The starting design is a nanobody modelled against Mini-ribonuclease 3 from Peptoniphilus, where it sits across two helical stretches and the C-terminal tail.

Target sequence: MDENLNIFLSKGKILTKDQARQYSPLALAFIGDGVYELFIRTKVLNKNKKASTLHRESAREVKASAQARKILEIMDLLEEDEIYIFKRGRNAKPHTMAKNASVIDYKNATGLEALFGYLYLTGQDLRMSQLIDLMEEK

Starting nanobody: QVQLVESGGGLVQAGGSLRLSCAASGFTDSIKYTAWFRRAPGKEREFVAAIRWSRGSAFYTDSVKGRFTISRDHAKNTVSLQMNSLRPEDTAVYYCATYLRGGSKKYWGQGTRVTVSA

Modelled complex:
């Protein structure tokens, strides 16, 4: 078994699916935002790129419009529980909205982040990697 | 535009094997991944397997893991689904779908029927 970053960050606290579902969708999106960005930053990391390039590439992929497009492109490939969590995050009522994102993009991005929060808290590291691979443009 | 031609369906006894193929033509340079779906009588279409075109990483729904293998052949622009240890519940029309980079465009084949008899 590949011991990976999720085990490092969540050591001793892997939740069951039922336990993770008890978190509010915005709480799931809160942690999922960080988890998703970590995966993206790891993907773009390259010793031969300037820091400004790394920042630009990661920002392009984590902004709400990019997240929204990517999750919608793979919606058919999600499992039933994953769809449920995504919809909870998408339909959650936010306190604030990003200034430069459409309402639809913001909601779909929040759904994606909630999904990654759920997968992270339940220890589904391989699944997160598979979804990232399916979302890649190249 | 991408066109998909499915083949390999048929009648097989439980425990047997079939190999489905999905040949792509047209603007295939932008293919991101190809997936197989199936629709059993009286049920909604469900995901079966997917493969990333460029690097070959594969993903399966739980009910087919260990029995089905998805693969691709760059030279022939085809994606195959090897189905082993078939069960009557695998009876369905199988569809391939190809997803393109840079958008939500996807293309579907006509489907190929798989019947698994007891």
């Amino acid at each position: 078994m590949d011991e990976n970053l999720n085990i490092f960050l969540s050591k001793g606290k892997i939740l069951t699916k039922d336990q993770a579902r008890q978190y509010s969708p915005l709480a799931l999106a809160f942690i999922g935002d960080g988890v998703y960005e970590l995966f993206i930053r790891t993907k773009v990391l390259n010793k031969n790129k300037k820091a400004s390039t790394l920042h630009r590439e990661s920002a392009r992929e984590v902004k709400a419009s990019a997240q929204a497009r990517k999750i919608l492109e793979i919606m058919d490939l999600l499992e039933e529980d994953e769809i449920y969590i995504f919809k909870r995050g998408r339909n959650a009522k936010p306190h604030t909205m990003a200034k430069n994102a459409s309402v639809i993009d913001y909601k779909n991005a929040t759904g994606l982040e909630a999904l990654f929060g759920y997968l992270y808290l339940t220890g589904q590291d391989l699944r997160m990697s598979q979804l990232i691979d399916l979302m890649e443009e190249k | 535009q991408v066109q998909l031609v499915e083949s390999g369906g048929g009648l097989v006894q439980a425990g047997g094997s079939l190999r489905l193929s999905c040949a792509a033509s047209g603007f295939t340079d932008s293919i991101k991944y190809t997936a197989w779906f199936r629709r059993a009588p009286g049920k909604e279409r469900e995901f079966v397997a997917a493969i990333r075109w460029s690097r070959g990483s594969a993903f399966y729904t739980d009910s087919v893991k260990g029995r089905f293998t998805i693969s691709r052949d760059h030279a022939k622009n085809t994606v195959s689904l090897q189905m082993n240890s078939l069960r009557p519940e695998d009876t369905a029309v199988y569809y391939c779908a190809t997803y393109l980079r840079g958008g939500s465009k996807k293309y579907w084949g006509q489907g190929t029927r798989v019947t698994v008899s007891a």

Residues are numbered sequentially along each chain, not by an antibody scheme, and all mutations are in the binder. Binder Y33 in CDR1 lies against the target's hydrophobic L77 and L134. Around it, binder K32, R55 and K106 form salt bridges with the target's acidic E73, D76, D133 and E136. All structures and binding effects here are computed rather than measured, so they may be mistaken.

What does G102→K do in CDR3? It ranks worse than the start. The glycine backbone hydrogen-bonds to target E137, whereas the mutant cannot be placed reliably. The loop may need glycine's flexibility or small size, though no contacts confirm this.

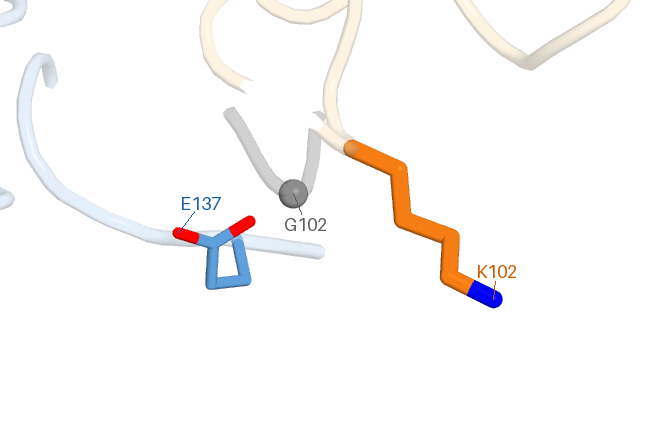
G102→K is overlaid on the earlier pose near target E137, with the old residue gray, the new one orange and the target blue. Dashes in these pictures mark polar contacts in a single prediction; the description keeps to bonds found in a majority of the models.

How does Y99→I + K105→P fare? The pair is predicted to be damaging. Binder Y99 hydrogen-bonds to target D76, K105 has no lasting contact, and the mutant's position is uncertain. Either losing the tyrosine or constraining CDR3 with proline could be responsible.

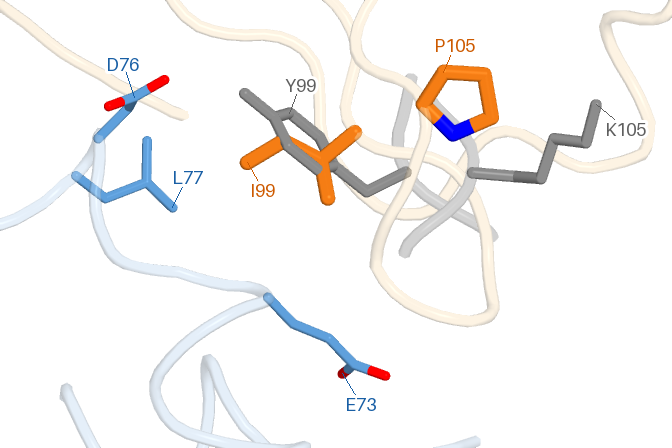
Y99→I + K105→P is shown with target E73, D76 and L77.

What follows from Y33→N + R55→S? These mutations are expected to hurt, so the start remains the running best. They remove both the ring lying on target L77 and L134 and the charge paired with target D133 and E136. No dependable pose emerges, and the two losses cannot be separated.

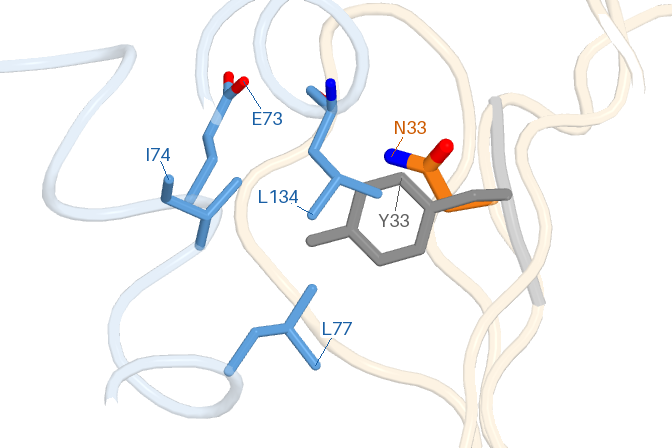
Y33→N is overlaid on the earlier pose beside target E73, I74, L77 and L134.

Does R52→K in CDR2 make a difference? It ranks better and becomes the running best. Lysine keeps arginine's hydrogen bonds to the backbone of target D133, E136 and K138, and trades packing against E136 for a salt bridge with D133. Its compact charged tip may fit this acidic site more neatly.

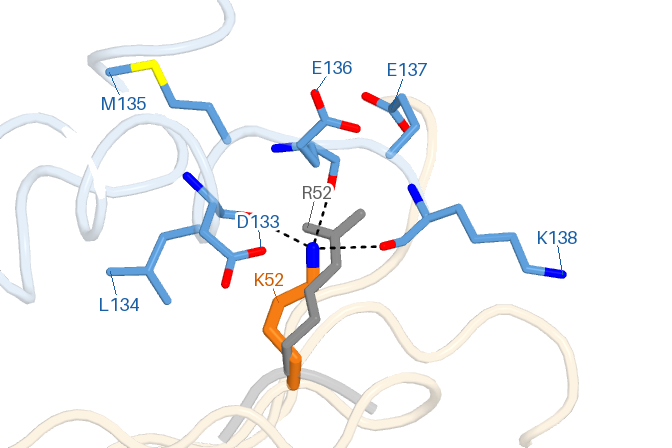
R52→K is shown with target residues D133 through K138.

What happens with Y99→H + S104→T? The pair is predicted to be advantageous and is carried forward. Position 99 exchanges its hydrogen bond to target D76 for packing against target E73, while position 104 loses a marginal contact with E73.

Elsewhere, binder K52 and R55 gain packing against target L134 and K138, respectively. On the other hand, binder G102 loses its bond to target E137, and binder D62 approaches the like-charged target E79. These mixed changes single out neither mutation.

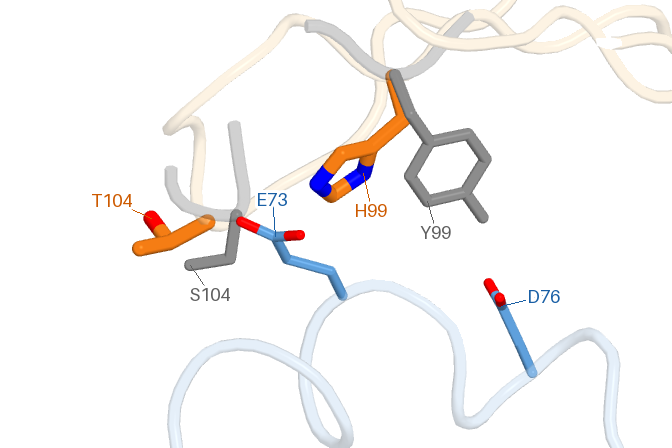
Y99→H + S104→T appears beside target E73 and D76.

Where does Y33→V rank? It ranks worse than the running best. Tyrosine rests on target L77 and hydrogen-bonds to the backbone of target E73, while valine only grazes L77. Binder H99 also loses its packing on E73. Despite gains at binder K52 and G102, valine seems too short for this site.

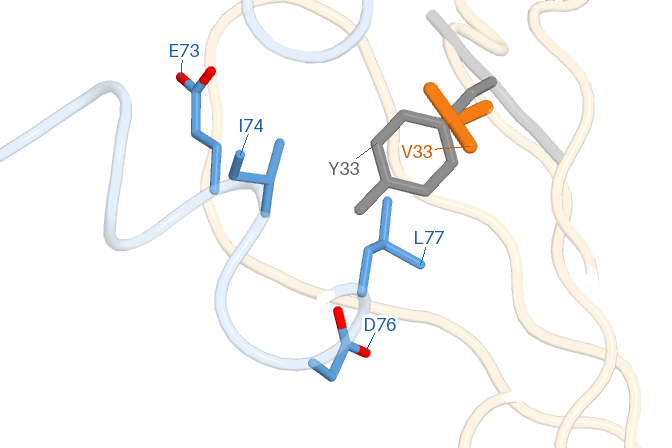
Y33→V is shown with target E73, I74, D76 and L77.

What is the effect of H99→L? It is predicted to be helpful and joins the running best. Both side chains lie against target E73, but leucine may suit the nonpolar stem of that glutamate better. A new hydrogen bond from binder framework residue T61 to target E79 could also contribute.

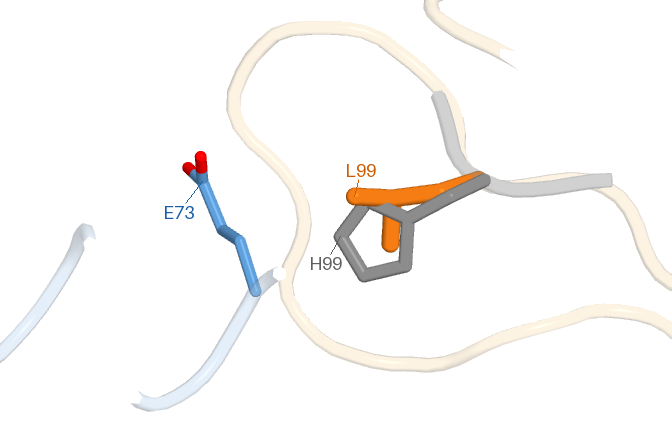
H99→L appears next to target E73.

How does Y33→Q + F59→M compare? It ranks far worse, with no trustworthy placement. In the running best, Y33 covers target L77, and F59 in CDR2 covers target Q130, D133 and L134. Replacing both rings with flexible chains plausibly weakens this packing, though each mutation's share is unknown.

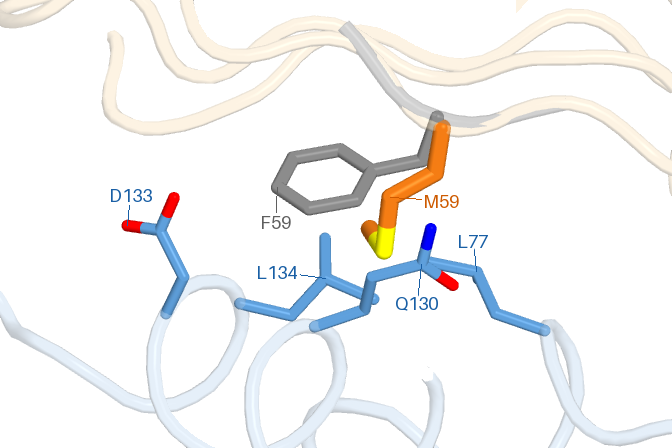
F59→M is overlaid on the earlier pose with target L77, Q130, D133 and L134.

What about Y33→F + L99→K? This mutant is expected to hurt. F33 gives up tyrosine's hydrogen bond but touches target I74 as well as L77, and K99 adds a salt bridge to target E73. Binder G102 and K106 gain hydrogen bonds too, so the contacts do not explain the decline.

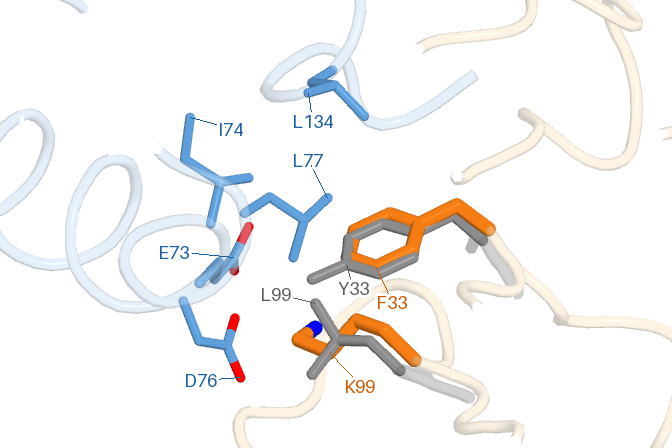
Y33→F + L99→K is shown among target E73, I74, D76, L77 and L134.

And how does Y33→F + R55→H do? It is expected to help and becomes the running best. F33 loses the bond to the target's E73 backbone but lies against I74, L77 and L134, a hydrophobic patch suited to a plain ring. H55 hydrogen-bonds to target D133, replacing arginine's salt bridge with E136 and packing on K138.

Binder G102 and K106 again gain hydrogen bonds, to target E137 and E73. Since both F33 mutants share a parent, their different outcomes point to the partner mutations, and the effect of F33 alone remains unknown.

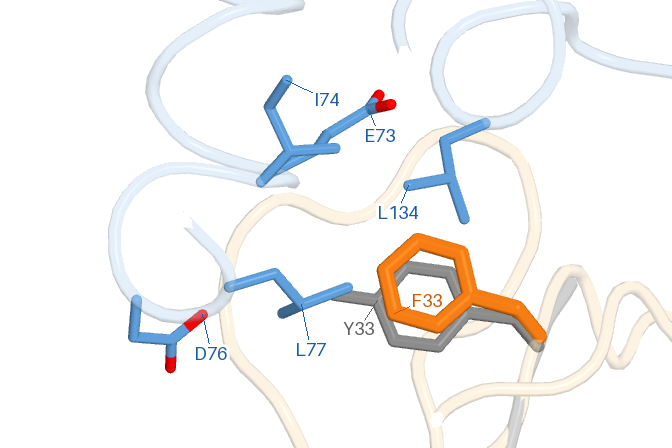
Y33→F is shown with target E73, I74, D76, L77 and L134.

What comes of A50→K + F59→L? The pair is predicted to be very harmful, and its pose is unresolved. Binder A50 just reaches target L77, so lysine may crowd a charge against hydrophobic surface. Leucine may also cover target Q130, D133 and L134 less well than the F59 ring.

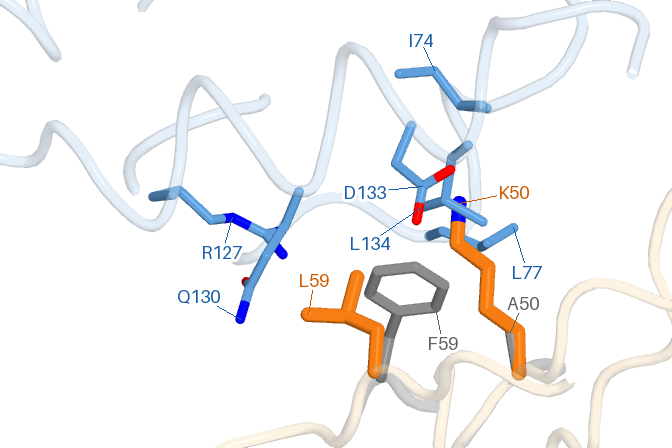
A50→K + F59→L is overlaid on the earlier pose near target L77, Q130, D133 and L134.

Where does L99→H + G103→S land? It ranks far worse. Packing between position 99 and target E73 dwindles to a slight touch, position 103 stays marginal, and binder K106 loses its bond to the E73 backbone. This agrees with the earlier preference for leucine over histidine, although serine may also disturb the loop.

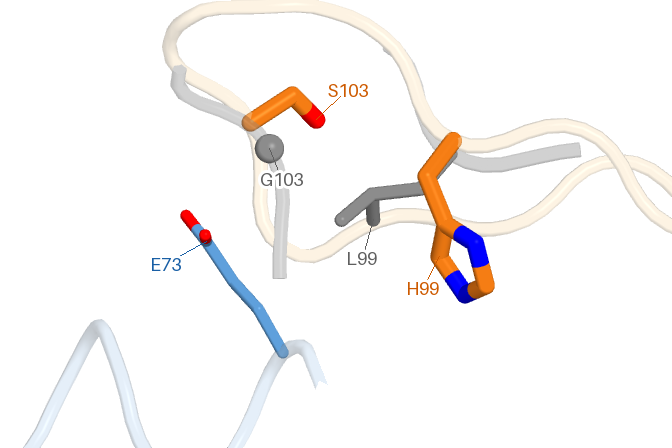
L99→H + G103→S appears beside target E73.

What does K32→H + F59→I bring? It is predicted to be strongly damaging. Binder K32 forms salt bridges with target E73 and E137. The mostly neutral histidine makes neither, though it bonds to the backbone of target L134 and E136. I59 keeps target Q130 and L134 and exchanges D133 for L77. Lost charge pairing is a likely cause, but this mutant does not isolate it.

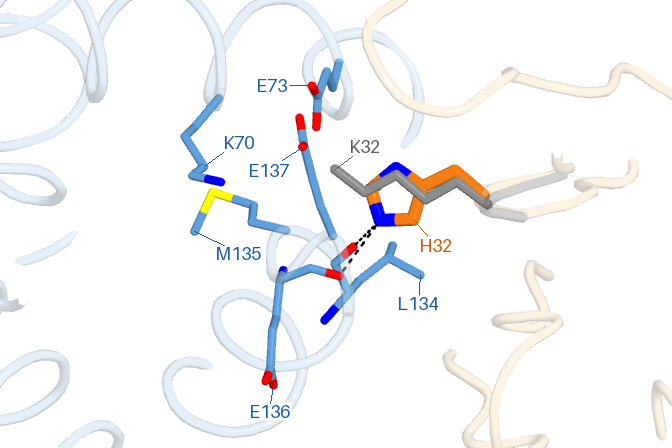
K32→H is shown with target K70, E73 and L134 through E137.

How does K32→N fare alone? It ranks far worse and has no reliable pose. Besides its salt bridges, lysine lies along target M135 and E137 and bonds to the M135 backbone. Short, neutral asparagine probably cannot replace these interactions, which appear to outweigh lysine's closeness to the positive target K70.

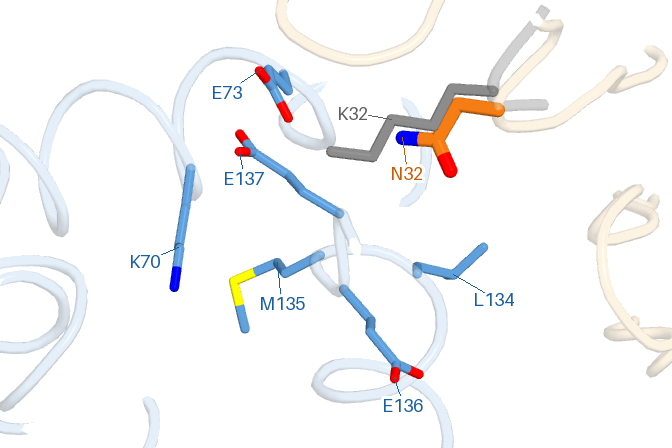
K32→N is shown with target K70, E73, M135 and E137.

What results from L99→V + R101→Q? The mutant is predicted to be harmful. Valine loses leucine's steady contact with target E73. Glutamine replaces arginine's bond to the target E137 backbone with one to the K138 backbone, and rests against both residues. Shorter reach at 99 or lost charge at 101 could matter, even though binder D62 no longer sits close to target E79.

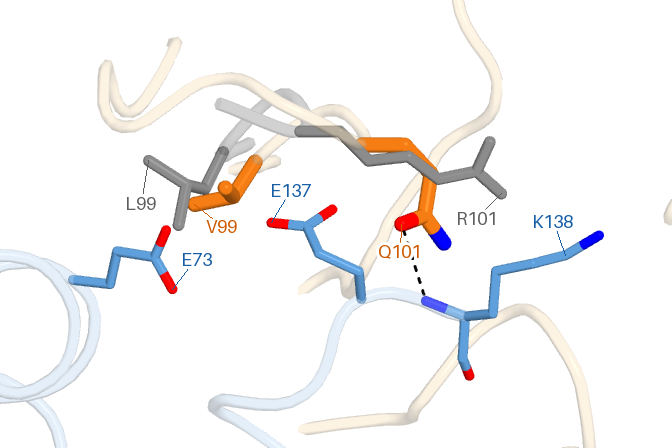
L99→V + R101→Q appears with target E73, E137 and K138.

What is expected of K32→N + S54→D? It is expected to hurt greatly, and its placement is unclear. K32→N already ranks far worse alone, so little can be inferred about aspartate at 54, where serine only brushes target K138.

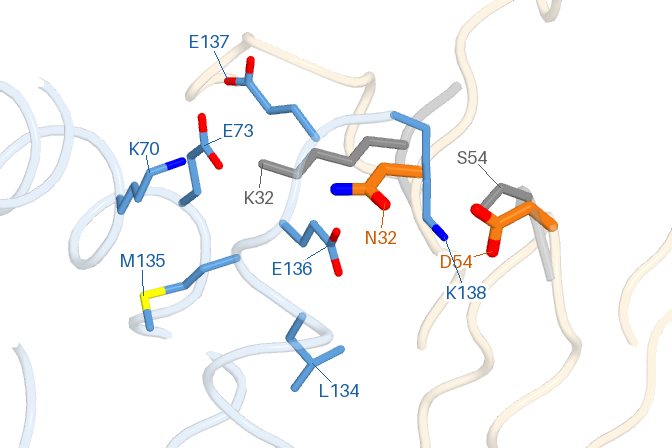
K32→N + S54→D is shown near target E73, M135, E137 and K138.

How does H55→R + L99→R turn out? It ranks far worse. R55 trades a hydrogen bond for salt bridges with target D133 and E136, and R99 stays against target E73 while bonding to its backbone. However, binder F33 loses target L134, and binder K106 loses its bond to the E73 backbone. The long arginines may shift the interface enough to offset their new contacts.

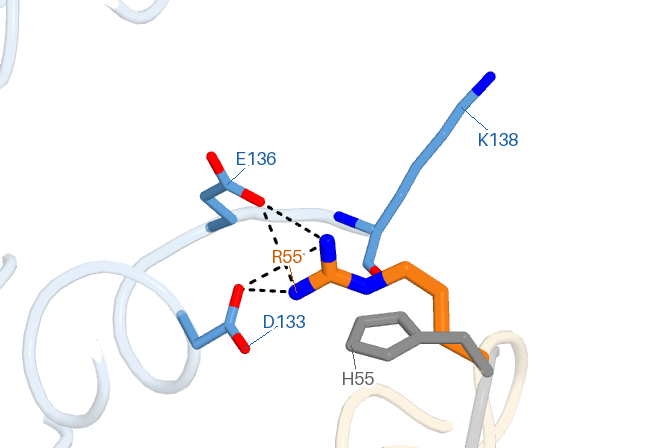
H55→R is shown with target D133, E136 and K138.

The best design overall carries Y33→F + R52→K + R55→H + Y99→L + S104→T. It ranks far better than the start, and its interface is predicted with moderate confidence.

Final nanobody: QVQLVESGGGLVQAGGSLRLSCAASGFTDSIKFTAWFRRAPGKEREFVAAIKWSHGSAFYTDSVKGRFTISRDHAKNTVSLQMNSLRPEDTAVYYCATLLRGGTKKYWGQGTRVTVSA

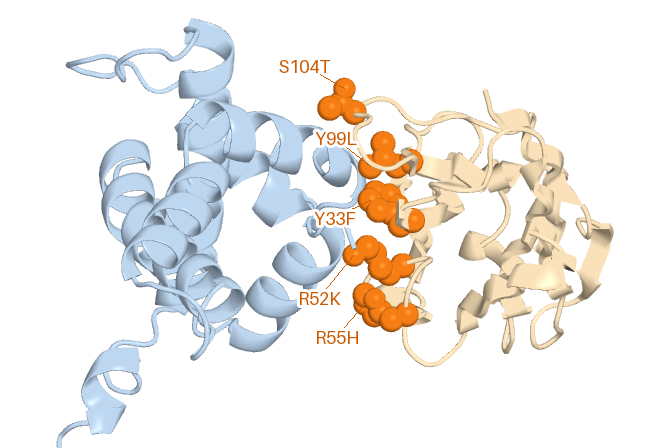
The final complex shows the target in pale blue and the binder in pale orange, with side chains that differ from the start as orange spheres.

Against this target, the predictions favor a hydrophobic center ringed by well-placed polar groups. Aromatic binder residues at 33 and 59 together cover target I74, L77, Q130 and L134, supported by framework F37 and F47. Leucine is the preferred side chain at binder position 99, against target E73.

Around that center, they favor lysine at 32 to bridge target E73 and E137, and lysine at 52 to engage target D133 and the tail's backbone. The best model also has binder H55 and S57 bonding to target D133, and binder K106 pairing with target D76.

The predictions disfavor removing the charge at 32, losing the ring at 33 and, on evidence from paired mutations only, losing the ring at 59. They also discourage adding positive charge merely because the site is acidic: mutants with lysine at 50, 99 or 102, or arginines introduced at 55 and 99 together, all rank worse, even where new salt bridges form.